# Designing a minibinder against Nitrospira dUTP diphosphatase

The target was dUTP diphosphatase from Nitrospira sp.

Target sequence: MNIKRFCEGAPIPVRKTEGAAGYDLPICARLQPYSGCLVELDGKFLTTDKENCILIPLGWGIEIPPGHYGKLEPRSSKNHWLISGVIDSDYRGEMFAKTTTALLNFHKPQFETFDRVMQLIIHEYKTYELTVVDELSQTARGTGGHGSTG

Starting binder sequence: GLEPSIIRLRTAEDEDGNKVARVTITGRNLDDPDGKLRTYTVEIPIPDDFDINSDDDVNTVLEEAIDKVEAML

Folding the sequences together gives this model.
């Protein structure tokens, strides 16, 4: 897969082990100690606050193969202040982690610049034509998915 | 008080040519009942040997900037 650097100094995405599902991505932002706010220094690390959403650069773009998508997932439970996302196979821009001011202030995360806080997992997908029907087909599970047997 | 979410620091010169850090702080004023994000800009004097790559130099400026904005509220 072809990759493009968008952030100077950002380490290359890596799979940590042969069994790893995802490519670990660096966070291209800095924290001010103790306050936990995000810091941009002379445009070196760009963070954007649009509509109370914070977009945090991950420093890289990736050319995902056709018939696949990239799933952006937080790495480990300590990074649940970050929101999962999808990268389509025709996207050519920089990848961004997403959060909100509420999540940032509630979790007060700790990280160093370029810590690998997100991962990109490549998934194959299939598409099907949709047909609108009045009724769905009957199954043994039907309406019983939430304990109707019990 | 001030609950900052994003701080932007740029080095610049003031009207007299003195080195300054222009600091833009986006955050919530905790005394403001509407909860809206506000943006505040302050200038902090910095020495000629200020190092943007020094965590200590940067953190000193950011702390001064936060304090200056809080004094304005």
């Amino acid at each position: 897969m072809n990759i493009k650097r968008f952030c100077e100094g950002a380490p290359i995405p890596v799979r940590k082990t042969e069994g790893a599902a995802g490519y670990d991505l660096p966070i291209c932002a800095r924290l001010q100690p103790y306050s936990g706010c995000l810091v941009e220094l002379d445009g070196k690390f760009l963070t954007t606050d649009k509509e109370n959403c914070i977009l945090i650069p991950l420093g890289w773009g990736i050319e995902i193969p056709p018939g696949h998508y990239g799933k952006l997932e937080p790495r480990s439970s300590k990074n649940h202040w970050l929101i999962s996302g999808v990268i389509d196979s025709d996207y050519r821009g920089e990848m961004f982690a997403k959060t909100t001011t509420a999540l940032l202030n509630f979790h007060k995360p700790q990280f160093e610049t370029f810590d690998r806080v997100m991962q990109l997992i490549i998934h194959e997908y299939k598409t099907y034509e949709l047909t609108v029907v009045d009724e769905l087909s009957q199954t043994a599970r039907g309406t019983g998915g939430h304990g109707s047997t019990g | 008080g001030l609950e900052p979410s994003i701080i932007r620091l740029r080095t610049a010169e003031d009207e007299d040519g003195n080195k300054v850090a222009r600091v833009t702080i986006t955050g919530r004023n905790l005394d403001d009942p509407d909860g809206k994000l506000r943006t505040y800009t302050v200038e902090i004097p910095i020495p000629d040997d200020f190092d943007i790559n020094s965590d200590d130099d940067v953190n000193t400026v950011l702390e001064e900037a936060i304090d200056k904005v809080e004094a304005m509220l």

Every structure and outcome here came from computational prediction of the interface, not from measurement.

## The binder's first strand and helix

Trial 1 changed serine 5 to leucine in the binder's first strand and aspartate 55 to glutamate in its helix. Against the starting design, predicted binding favored the variant by a wide margin. The starting binder could not be placed reliably on the target, but now Leu5 made a backbone hydrogen bond with target Leu38 and lay against target Thr101, Leu104 and Asn105. Binder Glu55 formed a salt bridge with target Arg30. Either nonpolar packing or the longer acid's reach could have helped, and the variant became the working design.

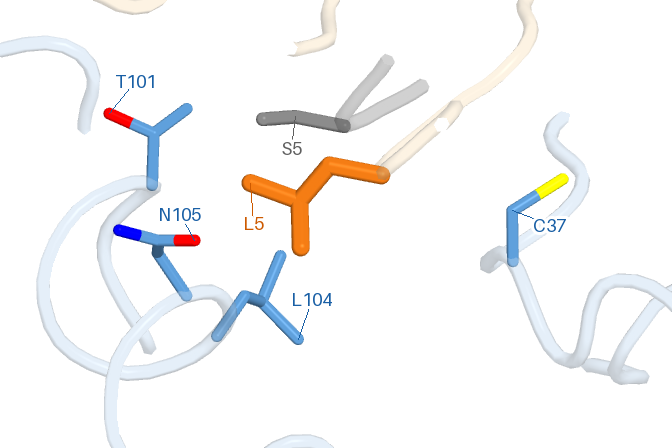
Serine 5 to leucine beside target Cys37, Thr101, Leu104 and Asn105, with the old side chain gray, the new one orange and target residues blue. Dashes in these pictures mark polar contacts in a single prediction; the discussion ignores those that don't recur across predictions.

Trial 2 changed asparagine 59 to tryptophan and glutamate 63 to lysine, both in the helix. There was reason to expect much weaker binding. Binder Asn59 had rested on target Pro33, and Glu63 had grazed target Gln32, whereas the variant had no dependable placement. The bulky ring or the reversed charge might have been responsible. Neither edit was kept.

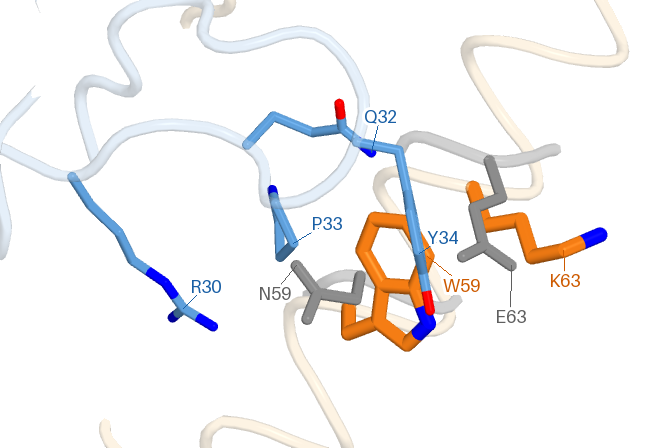
Asparagine 59 to tryptophan and glutamate 63 to lysine, near target Arg30, Gln32, Pro33 and Tyr34.

Trial 3 changed alanine 12 to valine in the first strand, giving a variant predicted to bind more strongly than the working design. Neither side chain touched the target consistently, although binder Ile6 gained a contact with target Ile54. Valine favors strand conformations, so it may have acted indirectly by steadying the strand. The edit was carried forward.

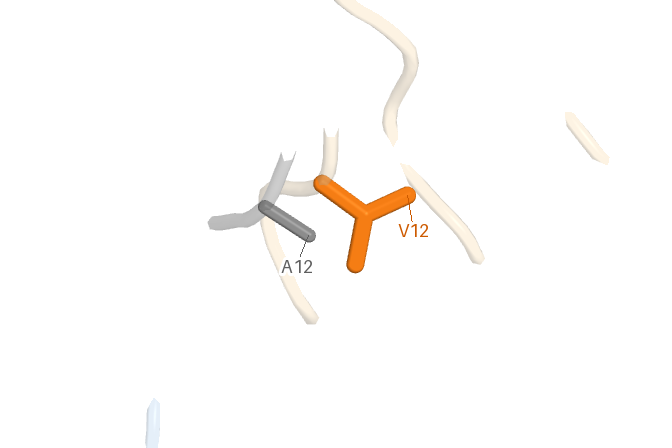
Alanine 12 to valine, with no target residue close enough to draw.

## Along the paired strands

Trial 4 changed isoleucine 6 to leucine and threonine 11 to arginine. Modeling suggested that the binder gained affinity. Ile6 had touched target Ile54 and Leu104, while Leu6 settled against the hydrophobic group of target Leu38, Phe45 and Ile54. Farther along the strand, the hydrogen bonds from Thr11 to target Asp42 gave way to a salt bridge from Arg11. Both new side chains suited their neighbors chemically, but this trial could not divide the credit. Both entered the working design.

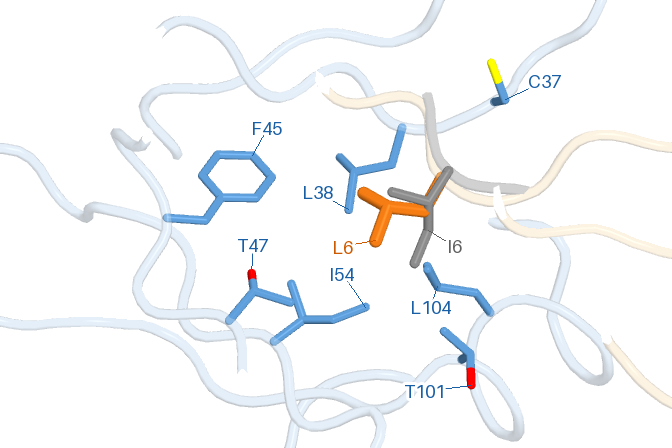
Isoleucine 6 to leucine, among target residues including Leu38, Phe45, Ile54 and Leu104.

Trial 5 changed arginine 8 to glutamate and leucine 9 to proline. With these edits, the modeled complex seemed far more loosely bound. Binder Arg8 had lain against target Glu40, and Leu9 had paired its backbone with target Glu40 and Asp42. Afterward, the binder's position was uncertain. Proline lacks the amide hydrogen used in strand pairing, and glutamate could have repelled target Glu40, so either was a plausible cause. Both were dropped.

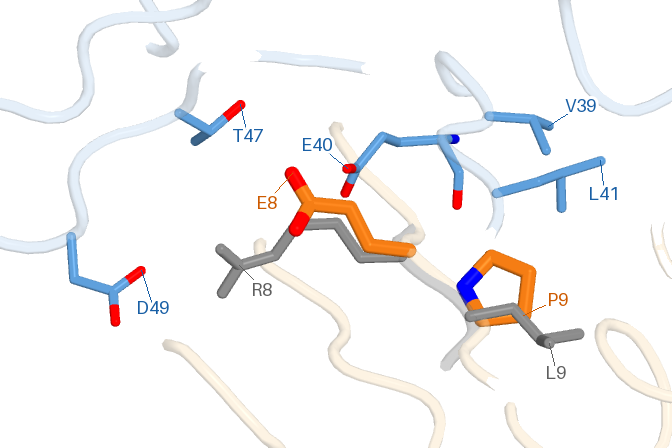
Arginine 8 to glutamate and leucine 9 to proline, overlaid on the earlier pose near target Val39, Glu40 and Leu41.

Trial 6 changed proline 4 to aspartate and leucine 5 to histidine. Following these edits, the target was expected to be bound far worse than by the working design. Binder Pro4 had contacted target Cys37, while Leu5 had paired with target Leu38 and touched Asn105. No reliable arrangement emerged for the variant, perhaps because more polar side chains packed poorly at this end of the strand. The pair was discarded.

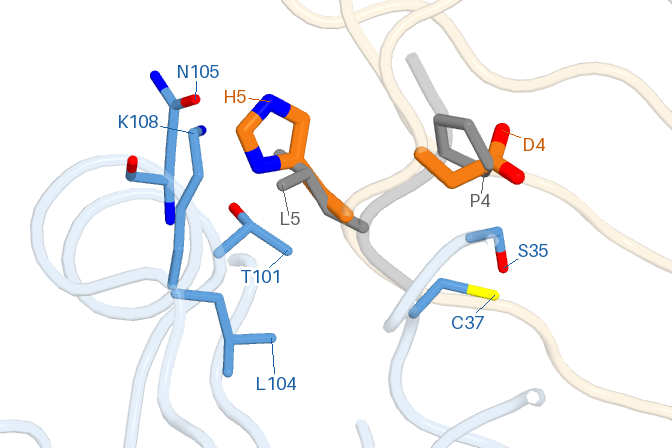
Proline 4 to aspartate and leucine 5 to histidine, overlaid on the earlier pose near target Cys37, Leu104 and Asn105.

Trial 7 changed leucine 5 to glutamate in the strand and glutamate 63 to aspartate in the helix. In predicted binding, the working design held a large advantage and stayed in place. Glu5 still touched target Asn105 but lost the backbone bond to target Leu38, while Asp63 only brushed target Gln32, as before. Binder Ile7 also left target Val39, though Leu9 picked up target Leu41. The lost pairing cast suspicion on position 5 without excluding the helix edit.

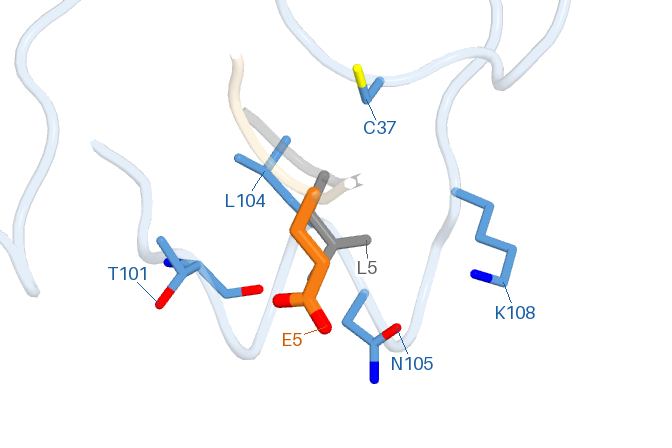
Leucine 5 to glutamate, near target Thr101, Leu104, Asn105 and Lys108.

Trial 8 changed arginine 11 to leucine. There were grounds to expect far weaker binding, and the edit was rejected. Leu11 made a backbone hydrogen bond to target Asp42 but could not replace the salt bridge. Binder Ile7, Ile52 and Glu55 also lost their packing against target Val39, Asp42 and Arg30, respectively. This lone edit suggested that the charge pair helped seat the wider interface.

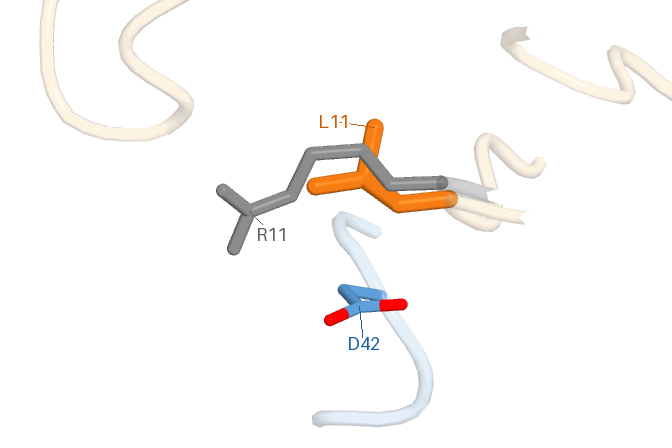
Arginine 11 to leucine, opposite target Asp42.

## The helix and a binder loop

Trial 9 changed asparagine 59 to aspartate in the helix, and the variant was predicted to bind on par with the working design. Asn59 had hydrogen-bonded to target Arg30 and rested on Pro33. Asp59 instead formed a salt bridge with that arginine, as did binder Glu55. The new charge pairs may only have compensated for the contacts they replaced. Asparagine was retained.

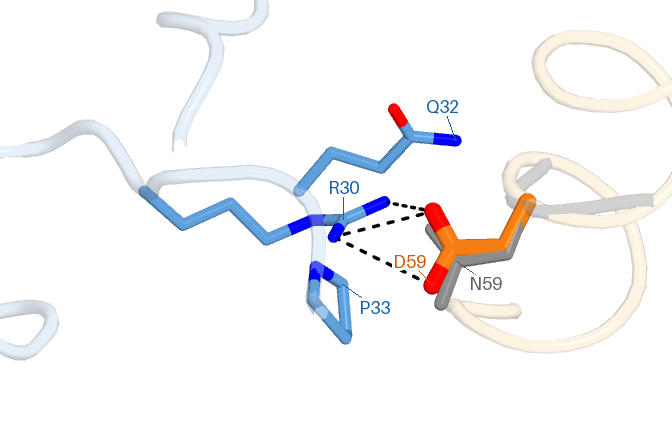
Asparagine 59 to aspartate, near target Arg30, Gln32 and Pro33.

Trial 10 changed leucine 37 to methionine in a binder loop and valine 58 to isoleucine in the helix. Modeling indicated a large loss of affinity. Met37 only skimmed target Thr101, where leucine had packed, while Ile58 kept valine's contact with target Leu41. Binder Ile7, Ile52 and Glu55 lost packing against target Val39, Leu41 and Arg30, respectively. Both edits preserved hydrophobicity, so shape probably mattered at one or both sites. Neither was adopted.

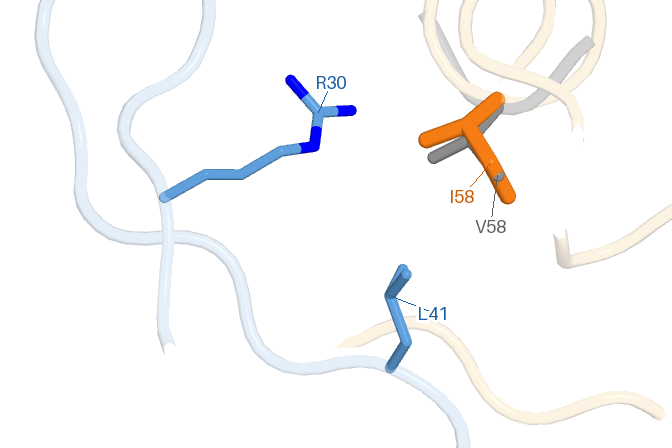
Valine 58 to isoleucine, near target Arg30 and Leu41.

## The side chains of the first strand

Trial 11 changed glutamate 3 to glutamine, and the computed complex seemed more loosely bound. Glu3 had formed a salt bridge with target Lys108, whereas Gln3 made only glancing contact with that lysine and target Asn105. Binder Ile7 and Glu55 lost packing too. Because glutamine is similar in size but neutral, charge was the likely explanation. Glutamate stayed.

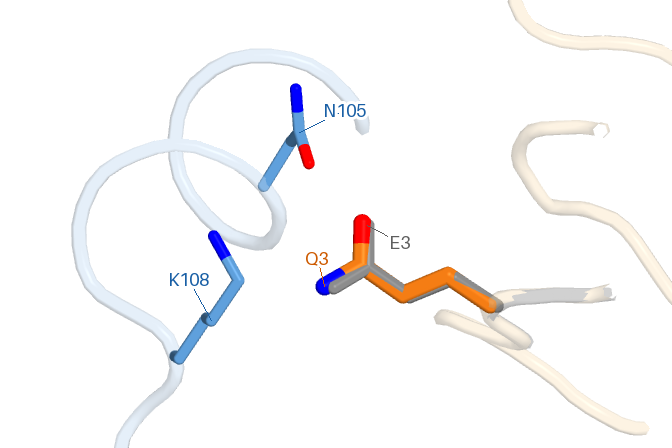
Glutamate 3 to glutamine, near target Asn105 and Lys108.

Trial 12 changed leucine 6 to isoleucine and isoleucine 7 to leucine. After this swap, the target was predicted to be bound less well. Ile6 touched target Leu104 in place of Leu38, Phe45 and Ile54. Leu7 kept the backbone bonds to target Leu38 and Glu40 but traded target Val39 for Gln32. Since these side chains are isomers, the position of the branch appeared to matter, despite contacts gained by binder Leu5 and Glu55. The swap was not kept.

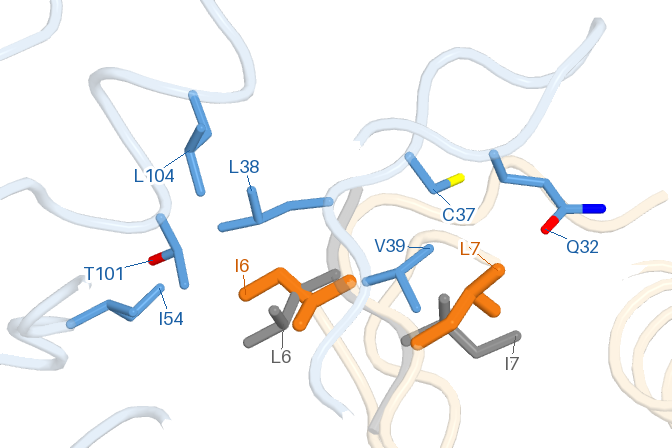
Leucine 6 to isoleucine and isoleucine 7 to leucine, near target Gln32, Leu38, Val39, Ile54 and Leu104.

Trial 13 changed leucine 5 to tyrosine. The comparison of predicted binding went heavily to the working design, which kept leucine. Tyr5 preserved the backbone bond to target Leu38 and added packing against target Leu104 and a hydrogen bond to Asn105. However, binder Glu3 lost its salt bridge with target Lys108. The larger ring may have gained local contacts at the cost of displacing the strand's end.

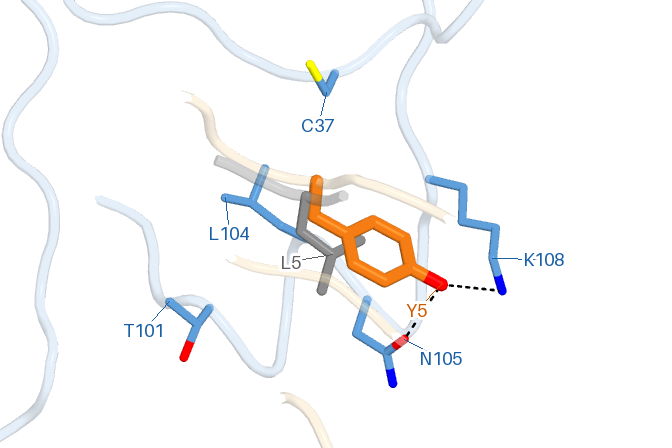
Leucine 5 to tyrosine, near target Leu104, Asn105 and Lys108.

Trial 14 changed arginine 8 to tyrosine, with reason to expect much weaker binding. Arg8 had packed against target Glu40, but Tyr8 merely grazed target Thr47. Binder Ile7 lost its contact with target Val39, and target Arg30 lost both packing from binder Glu55 and the hydrogen bond from Asn59. A rigid, neutral ring apparently substituted poorly for a flexible cation beside an acid. The edit was set aside.

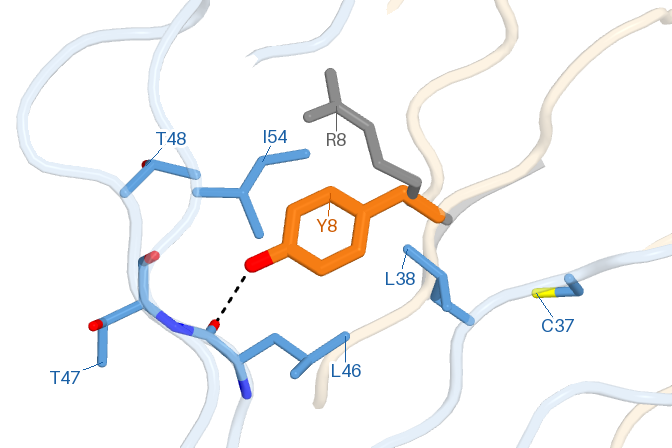
Arginine 8 to tyrosine, with the old binder overlaid on the new pose near target Leu46, Thr47 and Thr48.

Trial 15 changed arginine 8 to lysine. This variant was expected to bind about as well as the working design. Lys8 kept the contact with target Glu40, hydrogen-bonded to target Thr47 and formed a salt bridge with target Asp49, while binder Leu6 lost target Phe45. Either flexible, positive side chain therefore seemed acceptable, and arginine remained.

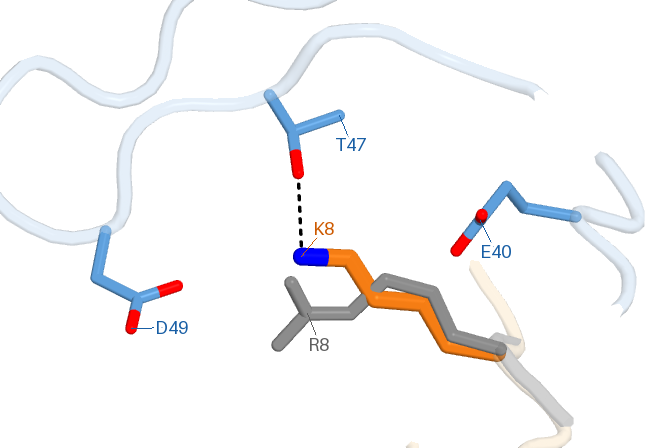
Arginine 8 to lysine, near target Glu40, Thr47 and Asp49.

Trial 16 changed arginine 11 to asparagine. According to the modeling, the binder lost affinity. The salt bridge with target Asp42 dwindled to a marginal contact. Together with the leucine result, this suggested that the position called for positive charge and reach, which polarity alone could not supply. The edit was left out.

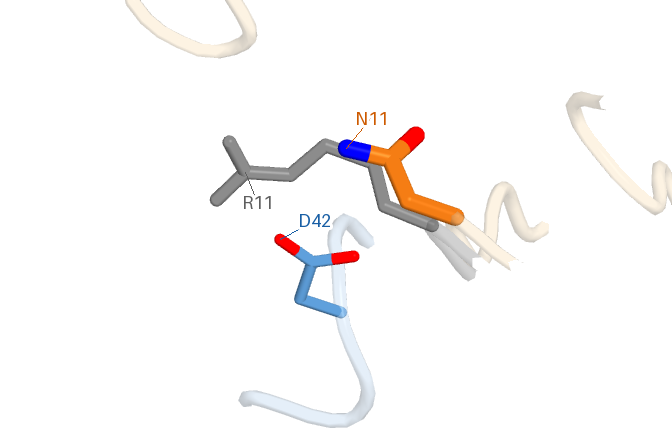
Arginine 11 to asparagine, opposite target Asp42.

Trial 17 changed leucine 6 to isoleucine and arginine 8 to lysine. With both edits, the predicted complex seemed looser. Ile6 touched target Ile54 and Leu104 but gave up Leu38 and Phe45, while Lys8 packed against target Glu40 as arginine had. Binder Arg10 and Glu55 also lost packing. Since lysine alone had made little difference, isoleucine was the likelier cause. Neither edit was carried forward.

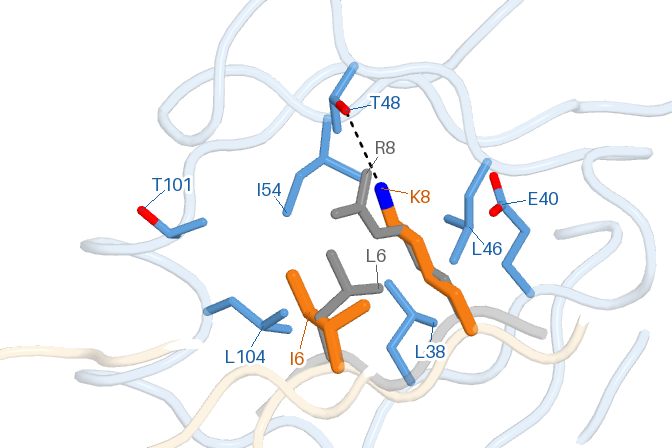
Leucine 6 to isoleucine and arginine 8 to lysine, near target Leu38, Glu40, Ile54 and Leu104.

## The whole interface

The best design was the one reached in trial 4, with far stronger predicted binding than the start. It carried serine 5 to leucine, isoleucine 6 to leucine, threonine 11 to arginine, alanine 12 to valine and aspartate 55 to glutamate.

Final binder sequence: GLEPLLIRLRRVEDEDGNKVARVTITGRNLDDPDGKLRTYTVEIPIPDDFDINSEDDVNTVLEEAIDKVEAML

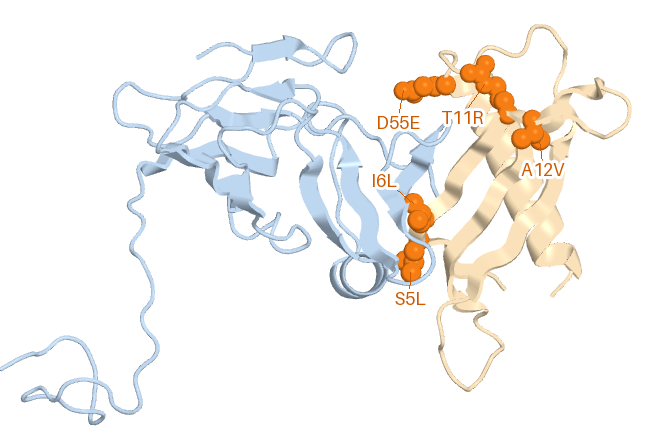
The final complex, with the target pale blue, the binder pale orange and side chains that differ from the start as orange spheres.

The predictions favored a binder strand whose positions 5, 7 and 9 paired with the backbone of target Leu38, Glu40 and Asp42. Its preferred side chains included leucine at 5 beside target Asn105, leucine at 6 against target Leu38, Phe45 and Ile54, and isoleucine at 7 against target Cys37 and Val39. Valine at 12 helped without steady contact.

They also favored complementary charges along that strand: glutamate at 3 for target Lys108, arginine or lysine at 8 near target Glu40, and arginine at 11 for target Asp42. Binder Arg10, never edited, formed another salt bridge with target Glu40. Beyond the strand, nonpolar binder residues supplied packing, with Leu37 on target Thr101, Ile52 and Val58 on target Leu41, and Leu62 on target Gln32 and Val39. Target Arg30 was met by binder Glu55 and either asparagine or aspartate at 59.

The predictions argued against neutral replacements at binder positions 3, 8 and 11, tyrosine at 5 and, probably, isoleucine at 6. Proline at 9, histidine or glutamate at 5, tryptophan at 59 and reshaped side chains at 37 and 58 also looked best avoided, although each was tried only alongside another edit.